# Nanobody mutations at a helical site on a DUF3194 protein

A surface that mixes greasy and charged groups poses an awkward problem: a binder has to cover the former without stripping water from the latter and leaving them unpaired. This site, on a DUF3194 domain-containing protein from Bacillaceae, presented such a mixture, with methionines, tyrosines and isoleucines beside histidines, glutamates and an arginine on helices and adjoining loops. Every structure and binding outcome here was computed, and none was measured.

Target sequence: MVDEQLIRYAAPELYQRMMETFSAFHIHPYEVQATLLKKESGYDVTIRFSSNFSQVVTAHFSYEQASHPDEEVNRFFENAANQCRSVLMAEYYKMIKP

Starting nanobody: EVQLVESGGGLVQPGGSLTLSCAASGFTFPIYVMAWYRQAPGKKRELVAGIGLSGLPIYADSVKGRFTISRDNAKNSVYLQMNSLRAEDTAVYYCAAKSFPPGRGGTPERYWGQGTLVTVSS

Co-folded model of the target and the binder:
Amino acid sequence: MVDEQLIRYAAPELYQRMMETFSAFHIHPYEVQATLLKKESGYDVTIRFSSNFSQVVTAHFSYEQASHPDEEVNRFFENAANQCRSVLMAEYYKMIKP
Amino acid sequence: EVQLVESGGGLVQPGGSLTLSCAASGFTFPIYVMAWYRQAPGKKRELVAGIGLSGLPIYADSVKGRFTISRDNAKNSVYLQMNSLRAEDTAVYYCAAKSFPPGRGGTPERYWGQGTLVTVSS
């Protein structure tokens, strides 16, 4: 039963684009989990975040997009990073209140 | 052995500046949210500033625009630059570390430093 894989190993170019985008939004790799599931026509990508990884965003990318990330890939990661940053800020405030 | 060691406190005139430092050892610093708290005599301990694992900062309203928090994960250190100091900033300042998510990978949820005194007086 081989379901989800870490995006870092299965689609390194996609991973690199994600990390570049998330770093620009000040999101640490420990604050997100990114996996993919291989399909006939490409990958289903899942990004999980928040303190218990309960927030989820997903997209489907072709194998070509995974090897040569395009503007659709960029937009997905930017939107995901923006959502993640908002959630993290709220969680930081909650966590560090006296 | 875990240590958070604050330094940089002292006596300063109103309008002056100080930089506080907190050196961390004995734990995996990069996976902790870092924060500065302060406590004035007879007052409850209050949040001053916090900083996420990759530097996303948070400030109490009373210090926004005057204080800047930063971290250097290579030096296991967090800093608080305090400018335009006022008498009401007088307090013992504490560095704290909180794992994110709390208790991640069996790591302790929280550590505290011993504090450094900041006195703002003419």

Each mutant carried one nanobody mutation and was compared with the reference, meaning the best design up to that point.

## Leu53→Asn

Leu53, in CDR2, rested against the target's His28 and Glu31. Predicted affinity for the Leu53→Asn mutant went down. No binding pose could be placed with confidence, so the explanation is tentative, but a polar amide may have been a poor substitute for leucine's hydrocarbon surface.

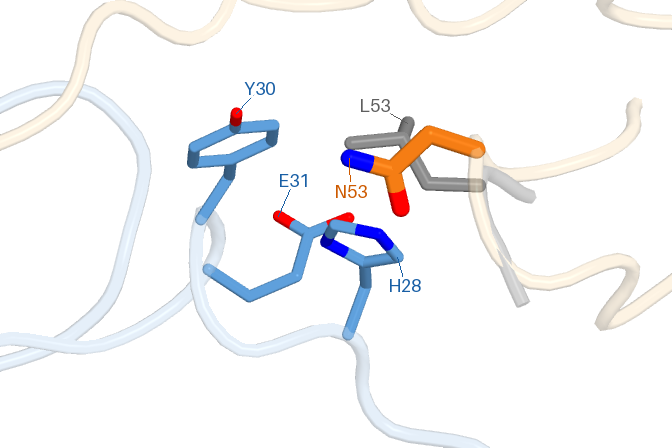
Leu53→Asn near target His28, Tyr30 and Glu31, with the old side chain gray, the new one orange and target residues blue. These views use one predicted model apiece and draw its polar contacts as dashes; the text goes by what most predictions agree on, which may be fewer bonds.

## Ser54→Trp

Next along CDR2, Ser54 touched target loop residues His26 and His28. With tryptophan there, the mutant roughly matched the reference in predicted binding. Trp54 kept both contacts, reached target Met19, Ser23, Ile27 and Pro29, and hydrogen-bonded through its backbone to His26. The wider footprint brought no evident benefit.

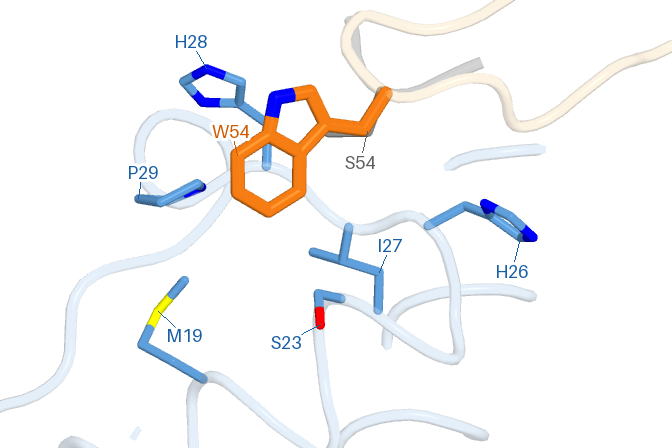
Ser54→Trp with target Met19, Ser23 and His26 through Pro29.

## Leu56→Thr

Leu56 of CDR2 lay across the target's helical residues Arg85, Met89 and Tyr92. The Leu56→Thr mutant's computed affinity sank below that of the reference. Its pose was uncertain, though threonine was plausibly too short and polar to cover this patch.

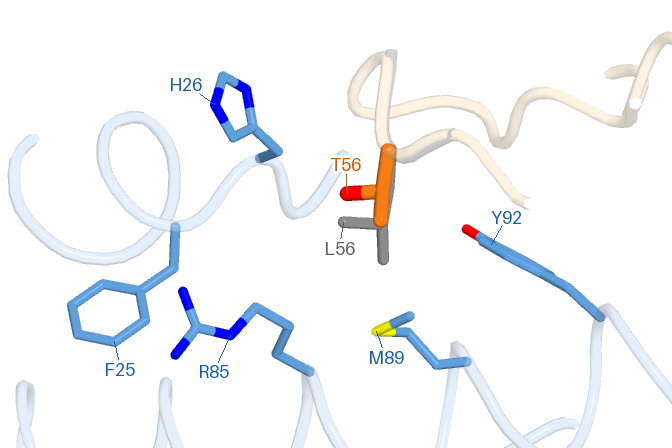
Leu56→Thr, overlaid on the reference pose, with target Arg85, Met89 and Tyr92.

## Leu56→Gly

Glycine removed the same leucine side chain altogether. As a result of Leu56→Gly, predicted affinity was lost. Again no reliable pose emerged, which was consistent with the leucine helping to seat CDR2 on the helix.

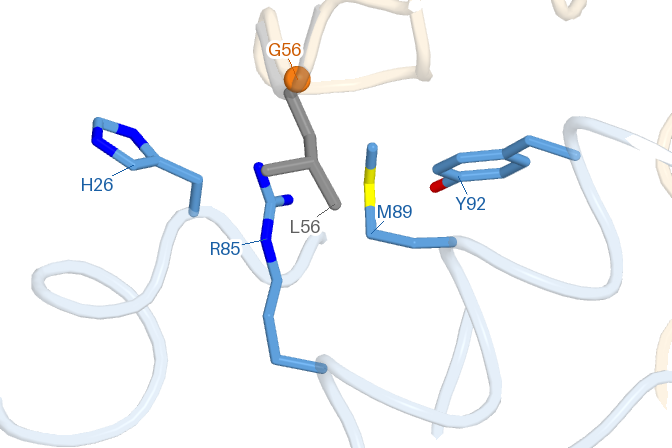
Leu56→Gly with target His26, Arg85, Met89 and Tyr92.

## Lys98→Leu

In CDR3, Lys98 leaned on target Met95 and hydrogen-bonded to its backbone. The Leu98 mutant was expected to bind more avidly, and it became the reference. Leucine gave up that bond but contacted both Met95 and Ile96 of the target, while nanobody Gly103 gained a backbone-to-backbone hydrogen bond with target Ser51. A nonpolar side chain probably suited its two hydrophobic neighbors better than a charge did.

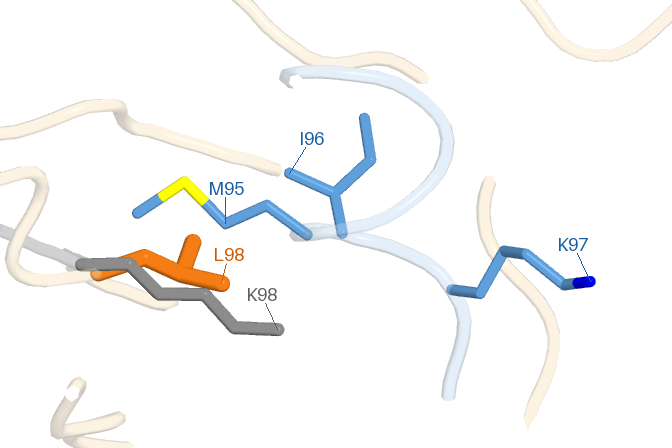
Lys98→Leu with target Met95, Ile96 and Lys97.

## Ser54→Gly

In the new reference, Ser54 touched target His26 and His28 and hydrogen-bonded to the His28 backbone. Modelled binding with Ser54→Gly improved, and the mutation was kept. Glycine only grazed target His26, His28 and Glu31. The Gly103 bond disappeared, as did a contact between nanobody Pro102 and target Tyr30. Contacts therefore did not explain the gain; perhaps glycine allowed a more relaxed turn in CDR2.

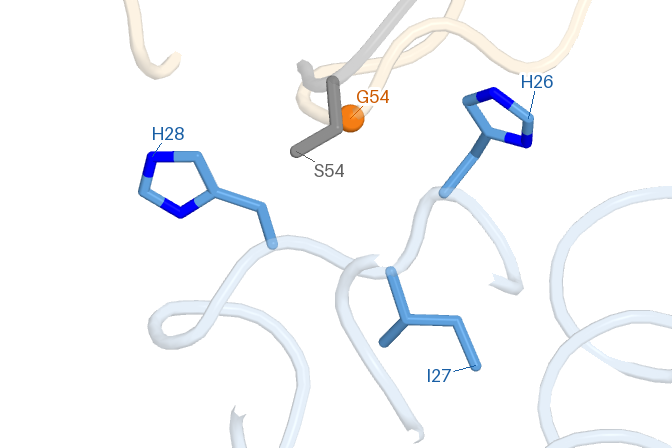
Ser54→Gly with target His26, Ile27 and His28.

## Leu98→Ile

Leu98, lying against target Met95 and Ile96, was exchanged for its isomer. Predicted affinity stayed about the same, and leucine was retained. Ile98 touched only Met95, while nanobody Pro102 picked up target Tyr30 and Phe53. Either aliphatic shape seemed acceptable here.

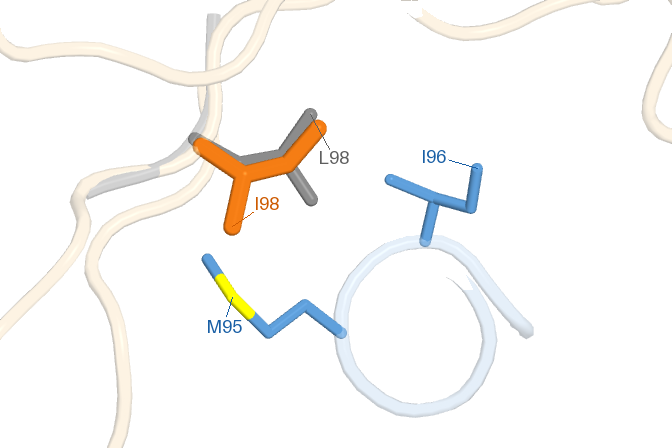
Leu98→Ile with target Met95 and Ile96.

## Gly54→Thr

Threonine replaced Gly54, which had just brushed target His26, His28 and Glu31. This mutant underperformed the reference by a wide predicted margin. Thr54 contacted both histidines, but nanobody Leu53 lost target Tyr30 and nanobody Phe100 lost target Glu31. Since tryptophan had matched serine, bulk alone was an unlikely cause. Branching next to the backbone may have distorted the turn.

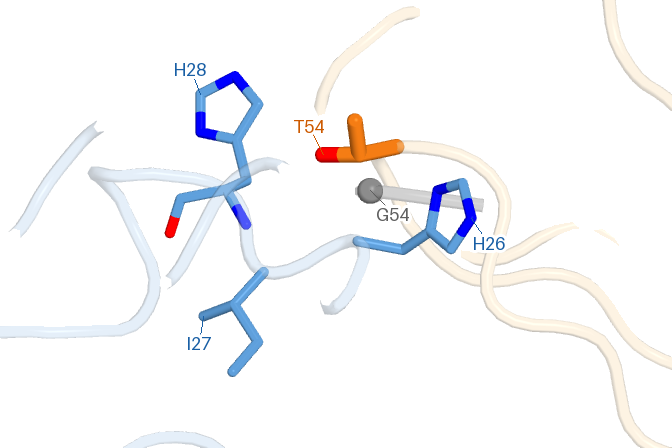
Gly54→Thr with target His26, Ile27 and His28.

## Ile31→Val

Ile31 of CDR1 sat against target Tyr30. The Ile31→Val mutant's computed affinity stayed about level with the reference, so isoleucine remained. Valine still reached Tyr30, and nanobody Phe100 gained a contact with target Leu88. The extra carbon of isoleucine appeared dispensable.

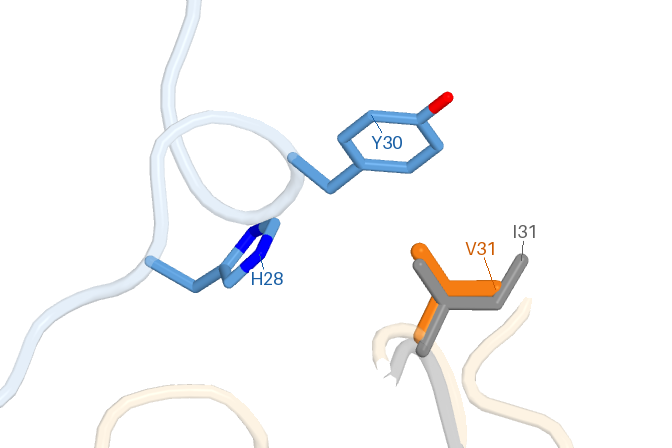
Ile31→Val with target His28 and Tyr30.

## Phe100→Arg

The CDR3 residue Phe100 contacted target Tyr30, Glu31 and Tyr92. With Phe100→Arg, predicted affinity was neither gained nor lost to any clear degree, and the reference stood. Arginine lay against target Met95 alone, with no salt bridge to the nearby glutamates. The phenyl ring's contacts may have been worth less than they looked.

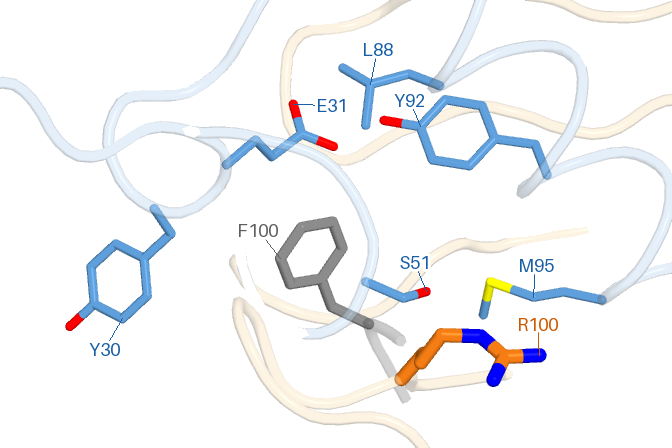
Phe100→Arg with target Tyr30, Glu31, Tyr92 and Met95.

## Val33→Trp

Val33, in CDR1, met target Tyr92 and Met95. The tryptophan mutant was expected to bind less avidly than the reference. Trp33 touched target Tyr92 and Ile96, while nanobody Leu98 came off target Met95 and nanobody Phe100 off target Glu31. The indole probably crowded its CDR3 neighbors.

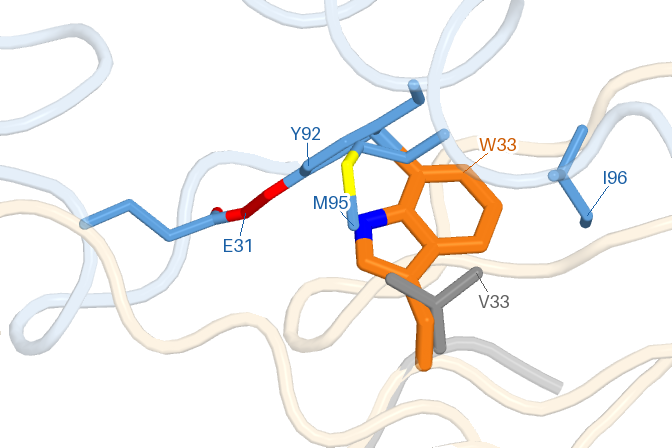
Val33→Trp with target Glu31, Tyr92, Met95 and Ile96.

## Leu53→Trp

Leu53 by now contacted target His28, Tyr30 and Glu31. Modelled binding with Leu53→Trp worsened sharply. There was no trustworthy pose to inspect, but the indole may simply have been too large for the space leucine occupied.

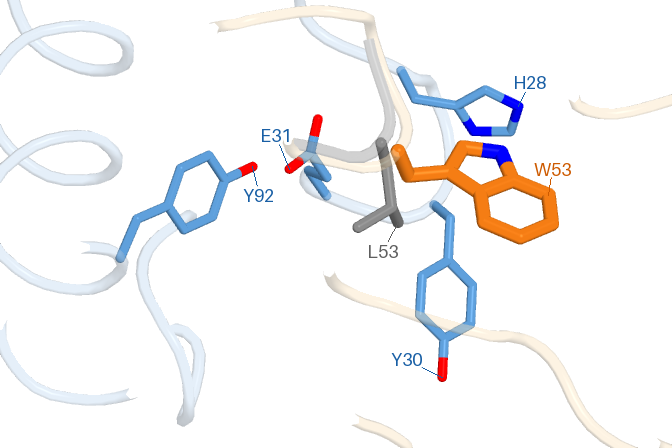
Leu53→Trp with target His28, Tyr30, Glu31 and Tyr92.

## Phe100→Tyr

This mutation added a hydroxyl to the ring that touched target Tyr30, Glu31 and Tyr92. Predicted affinity went up, making the mutant the new reference. Tyr100 contacted target Glu31, Ser51, Tyr92 and Met95, and formed hydrogen bonds to Glu91 and the Ser51 backbone. Nanobody Pro101 also settled against Ser51. A hydroxyl can both donate and accept hydrogen bonds, and here it probably tied the ring to polar groups that phenylalanine could not satisfy.

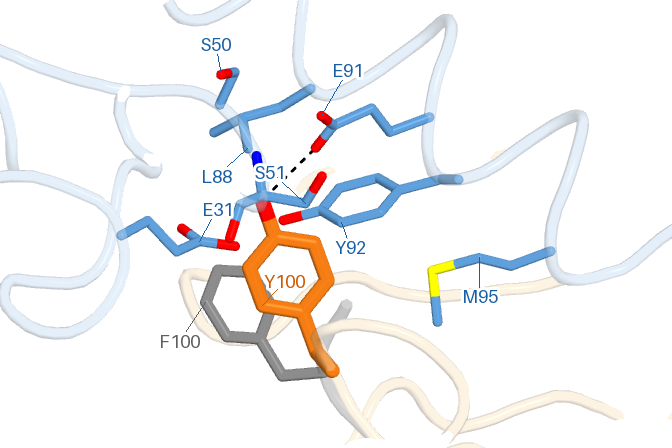
Phe100→Tyr with target Glu31, Ser51, Glu91, Tyr92 and Met95.

## Tyr100→Ser

Serine kept a hydroxyl but removed the ring that had carried it to target Ser51 and Glu91. In predicted binding, the mutant underperformed the reference. Ser100 merely skimmed target Met95, and nanobody Pro101 shifted from target Ser51 to Tyr30. The hydroxyl apparently needed the ring's reach and packing.

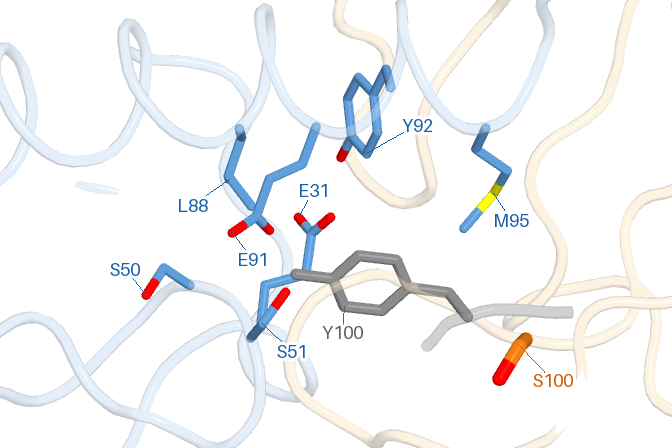
Tyr100→Ser with target Glu31, Ser51, Glu91, Tyr92 and Met95.

## Leu56→Phe

Leu56 at this stage spanned target His26, Arg85, Met89 and Tyr92. The Leu56→Phe mutant's computed affinity fell below that of the reference. Phenylalanine kept only Arg85 and Met89. Taken with threonine and glycine, this suggested that shape mattered as well as hydrophobicity.

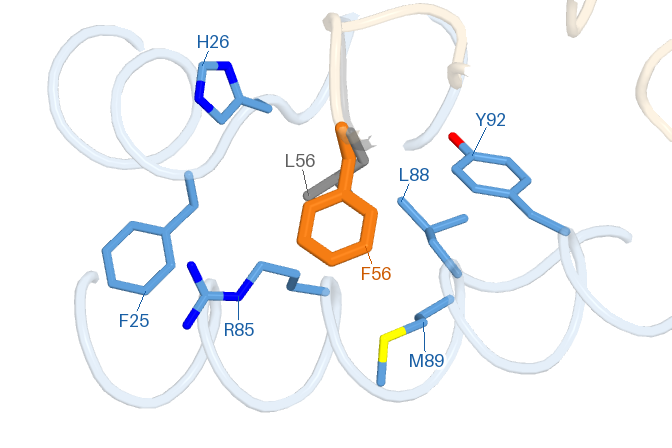
Leu56→Phe with target His26, Arg85, Met89 and Tyr92.

## Tyr59→His

Tyr59 of CDR2 made only glancing contact with target Tyr93. Tyr59→His left predicted affinity essentially unchanged and was not carried forward. Histidine had no persistent contact with the target, as might be expected at the rim of the interface.

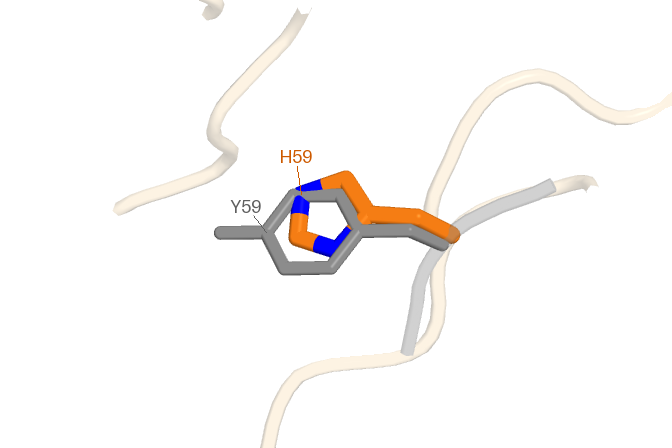
Tyr59→His, with no target residue close enough to draw.

## Gly52→Leu

Gly52, also in CDR2, lay just within reach of target Tyr92. The leucine mutant was expected to bind less tightly than the reference. Leu52 contacted target Met89 and Tyr92, and nanobody Pro102 and Arg104 gained target Tyr92 and Phe53, respectively. However, nanobody Leu56 and Ile58 both lost Tyr92, and nanobody Tyr100 stopped packing against target Ser51. The added side chain probably displaced better contacts than it supplied.

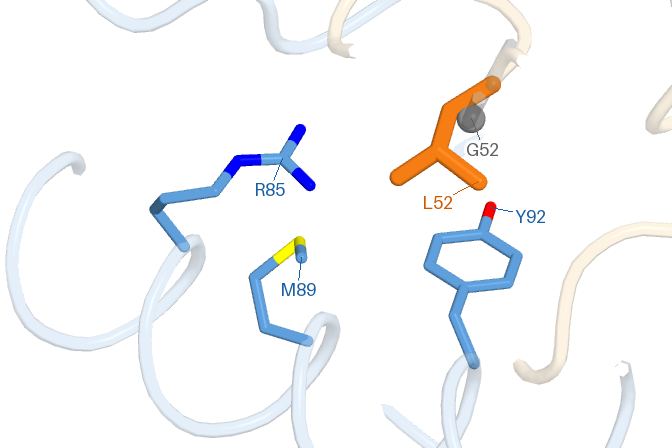
Gly52→Leu with target Arg85, Met89 and Tyr92.

## Ile58→Thr

Ile58 of CDR2 covered target Met89, Tyr92, Tyr93 and Ile96. Modelled binding with Ile58→Thr worsened. Threonine scarcely reached Tyr93 and Ile96, and nanobody Tyr100 lost its packing against target Ser51. Although branched like isoleucine, threonine was probably too small and polar for this hydrophobic stripe.

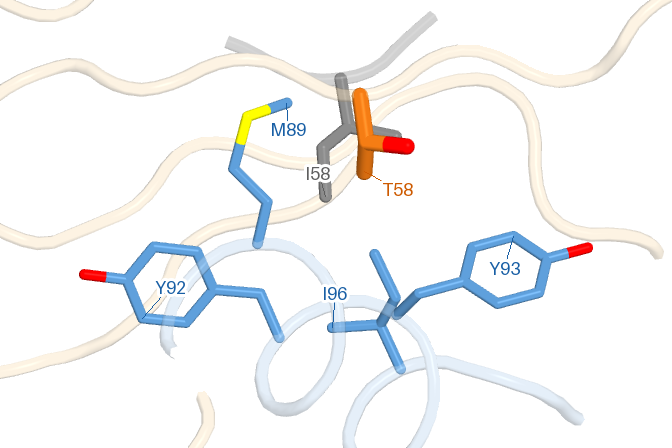
Ile58→Thr with target Met89, Tyr92, Tyr93 and Ile96.

## Leu53→Ile

Isoleucine moved the branch point of Leu53, which touched target His28, Tyr30 and Glu31. Predicted affinity went down. Ile53 no longer reached Tyr30, nanobody Tyr100 lost its hydrogen bond to target Glu91, and both it and neighboring Pro101 lost their packing against target Ser51. A new bond from the nanobody's Tyr59 backbone to target Tyr93 did not compensate. A small change of shape in CDR2 seemed to carry through to CDR3.

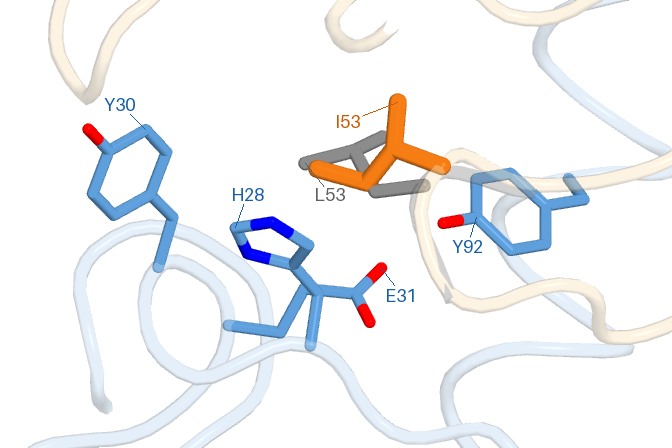
Leu53→Ile with target His28, Tyr30, Glu31 and Tyr92.

## The resulting design and what this target wants

The best design combined Lys98→Leu, Ser54→Gly and Phe100→Tyr. It was predicted to bind far better than the starting nanobody, with a confidently modelled interface.

Its sequence: EVQLVESGGGLVQPGGSLTLSCAASGFTFPIYVMAWYRQAPGKKRELVAGIGLGGLPIYADSVKGRFTISRDNAKNSVYLQMNSLRAEDTAVYYCAALSYPPGRGGTPERYWGQGTLVTVSS

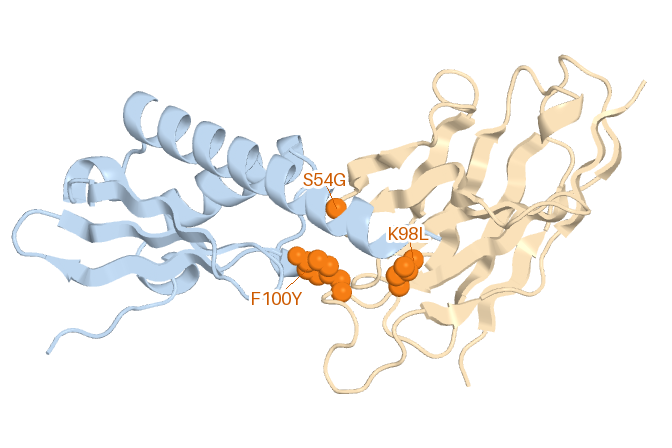
The whole complex, with the target pale blue, the nanobody pale orange and side chains that differ from the start as orange spheres.

The predictions favored medium-sized aliphatic side chains over the target's helical face of Met89, Tyr92, Tyr93, Met95 and Ile96. The nanobody supplied Val33, Leu56, Ile58 and Leu98, with isoleucine serving about equally at 98. Its framework Leu47 and Tyr37 also met target Ile96, while Tyr37 and CDR3 Arg110 hydrogen-bonded to the target backbone from Met95 to Lys97, although these positions were never varied.

Around target His28, Tyr30 and Glu31, the models preferred leucine at nanobody position 53, flanked by glycines at 52 and 54, and accepted isoleucine or valine at 31. At nanobody position 100 they favored tyrosine, whose ring lay against target Tyr92 and Met95 while its hydroxyl could reach Glu91 and the Ser51 backbone.

The predictions argued against small or polar replacements at nanobody positions 53, 56 and 58, added bulk at 33, 52, 53 and 56, and branching next to the backbone at 53 and 54. They also disfavored lysine at 98 and serine at 100. A larger footprint alone did not improve predicted binding, so a new side chain is best judged together with its effect on its neighbors' contacts.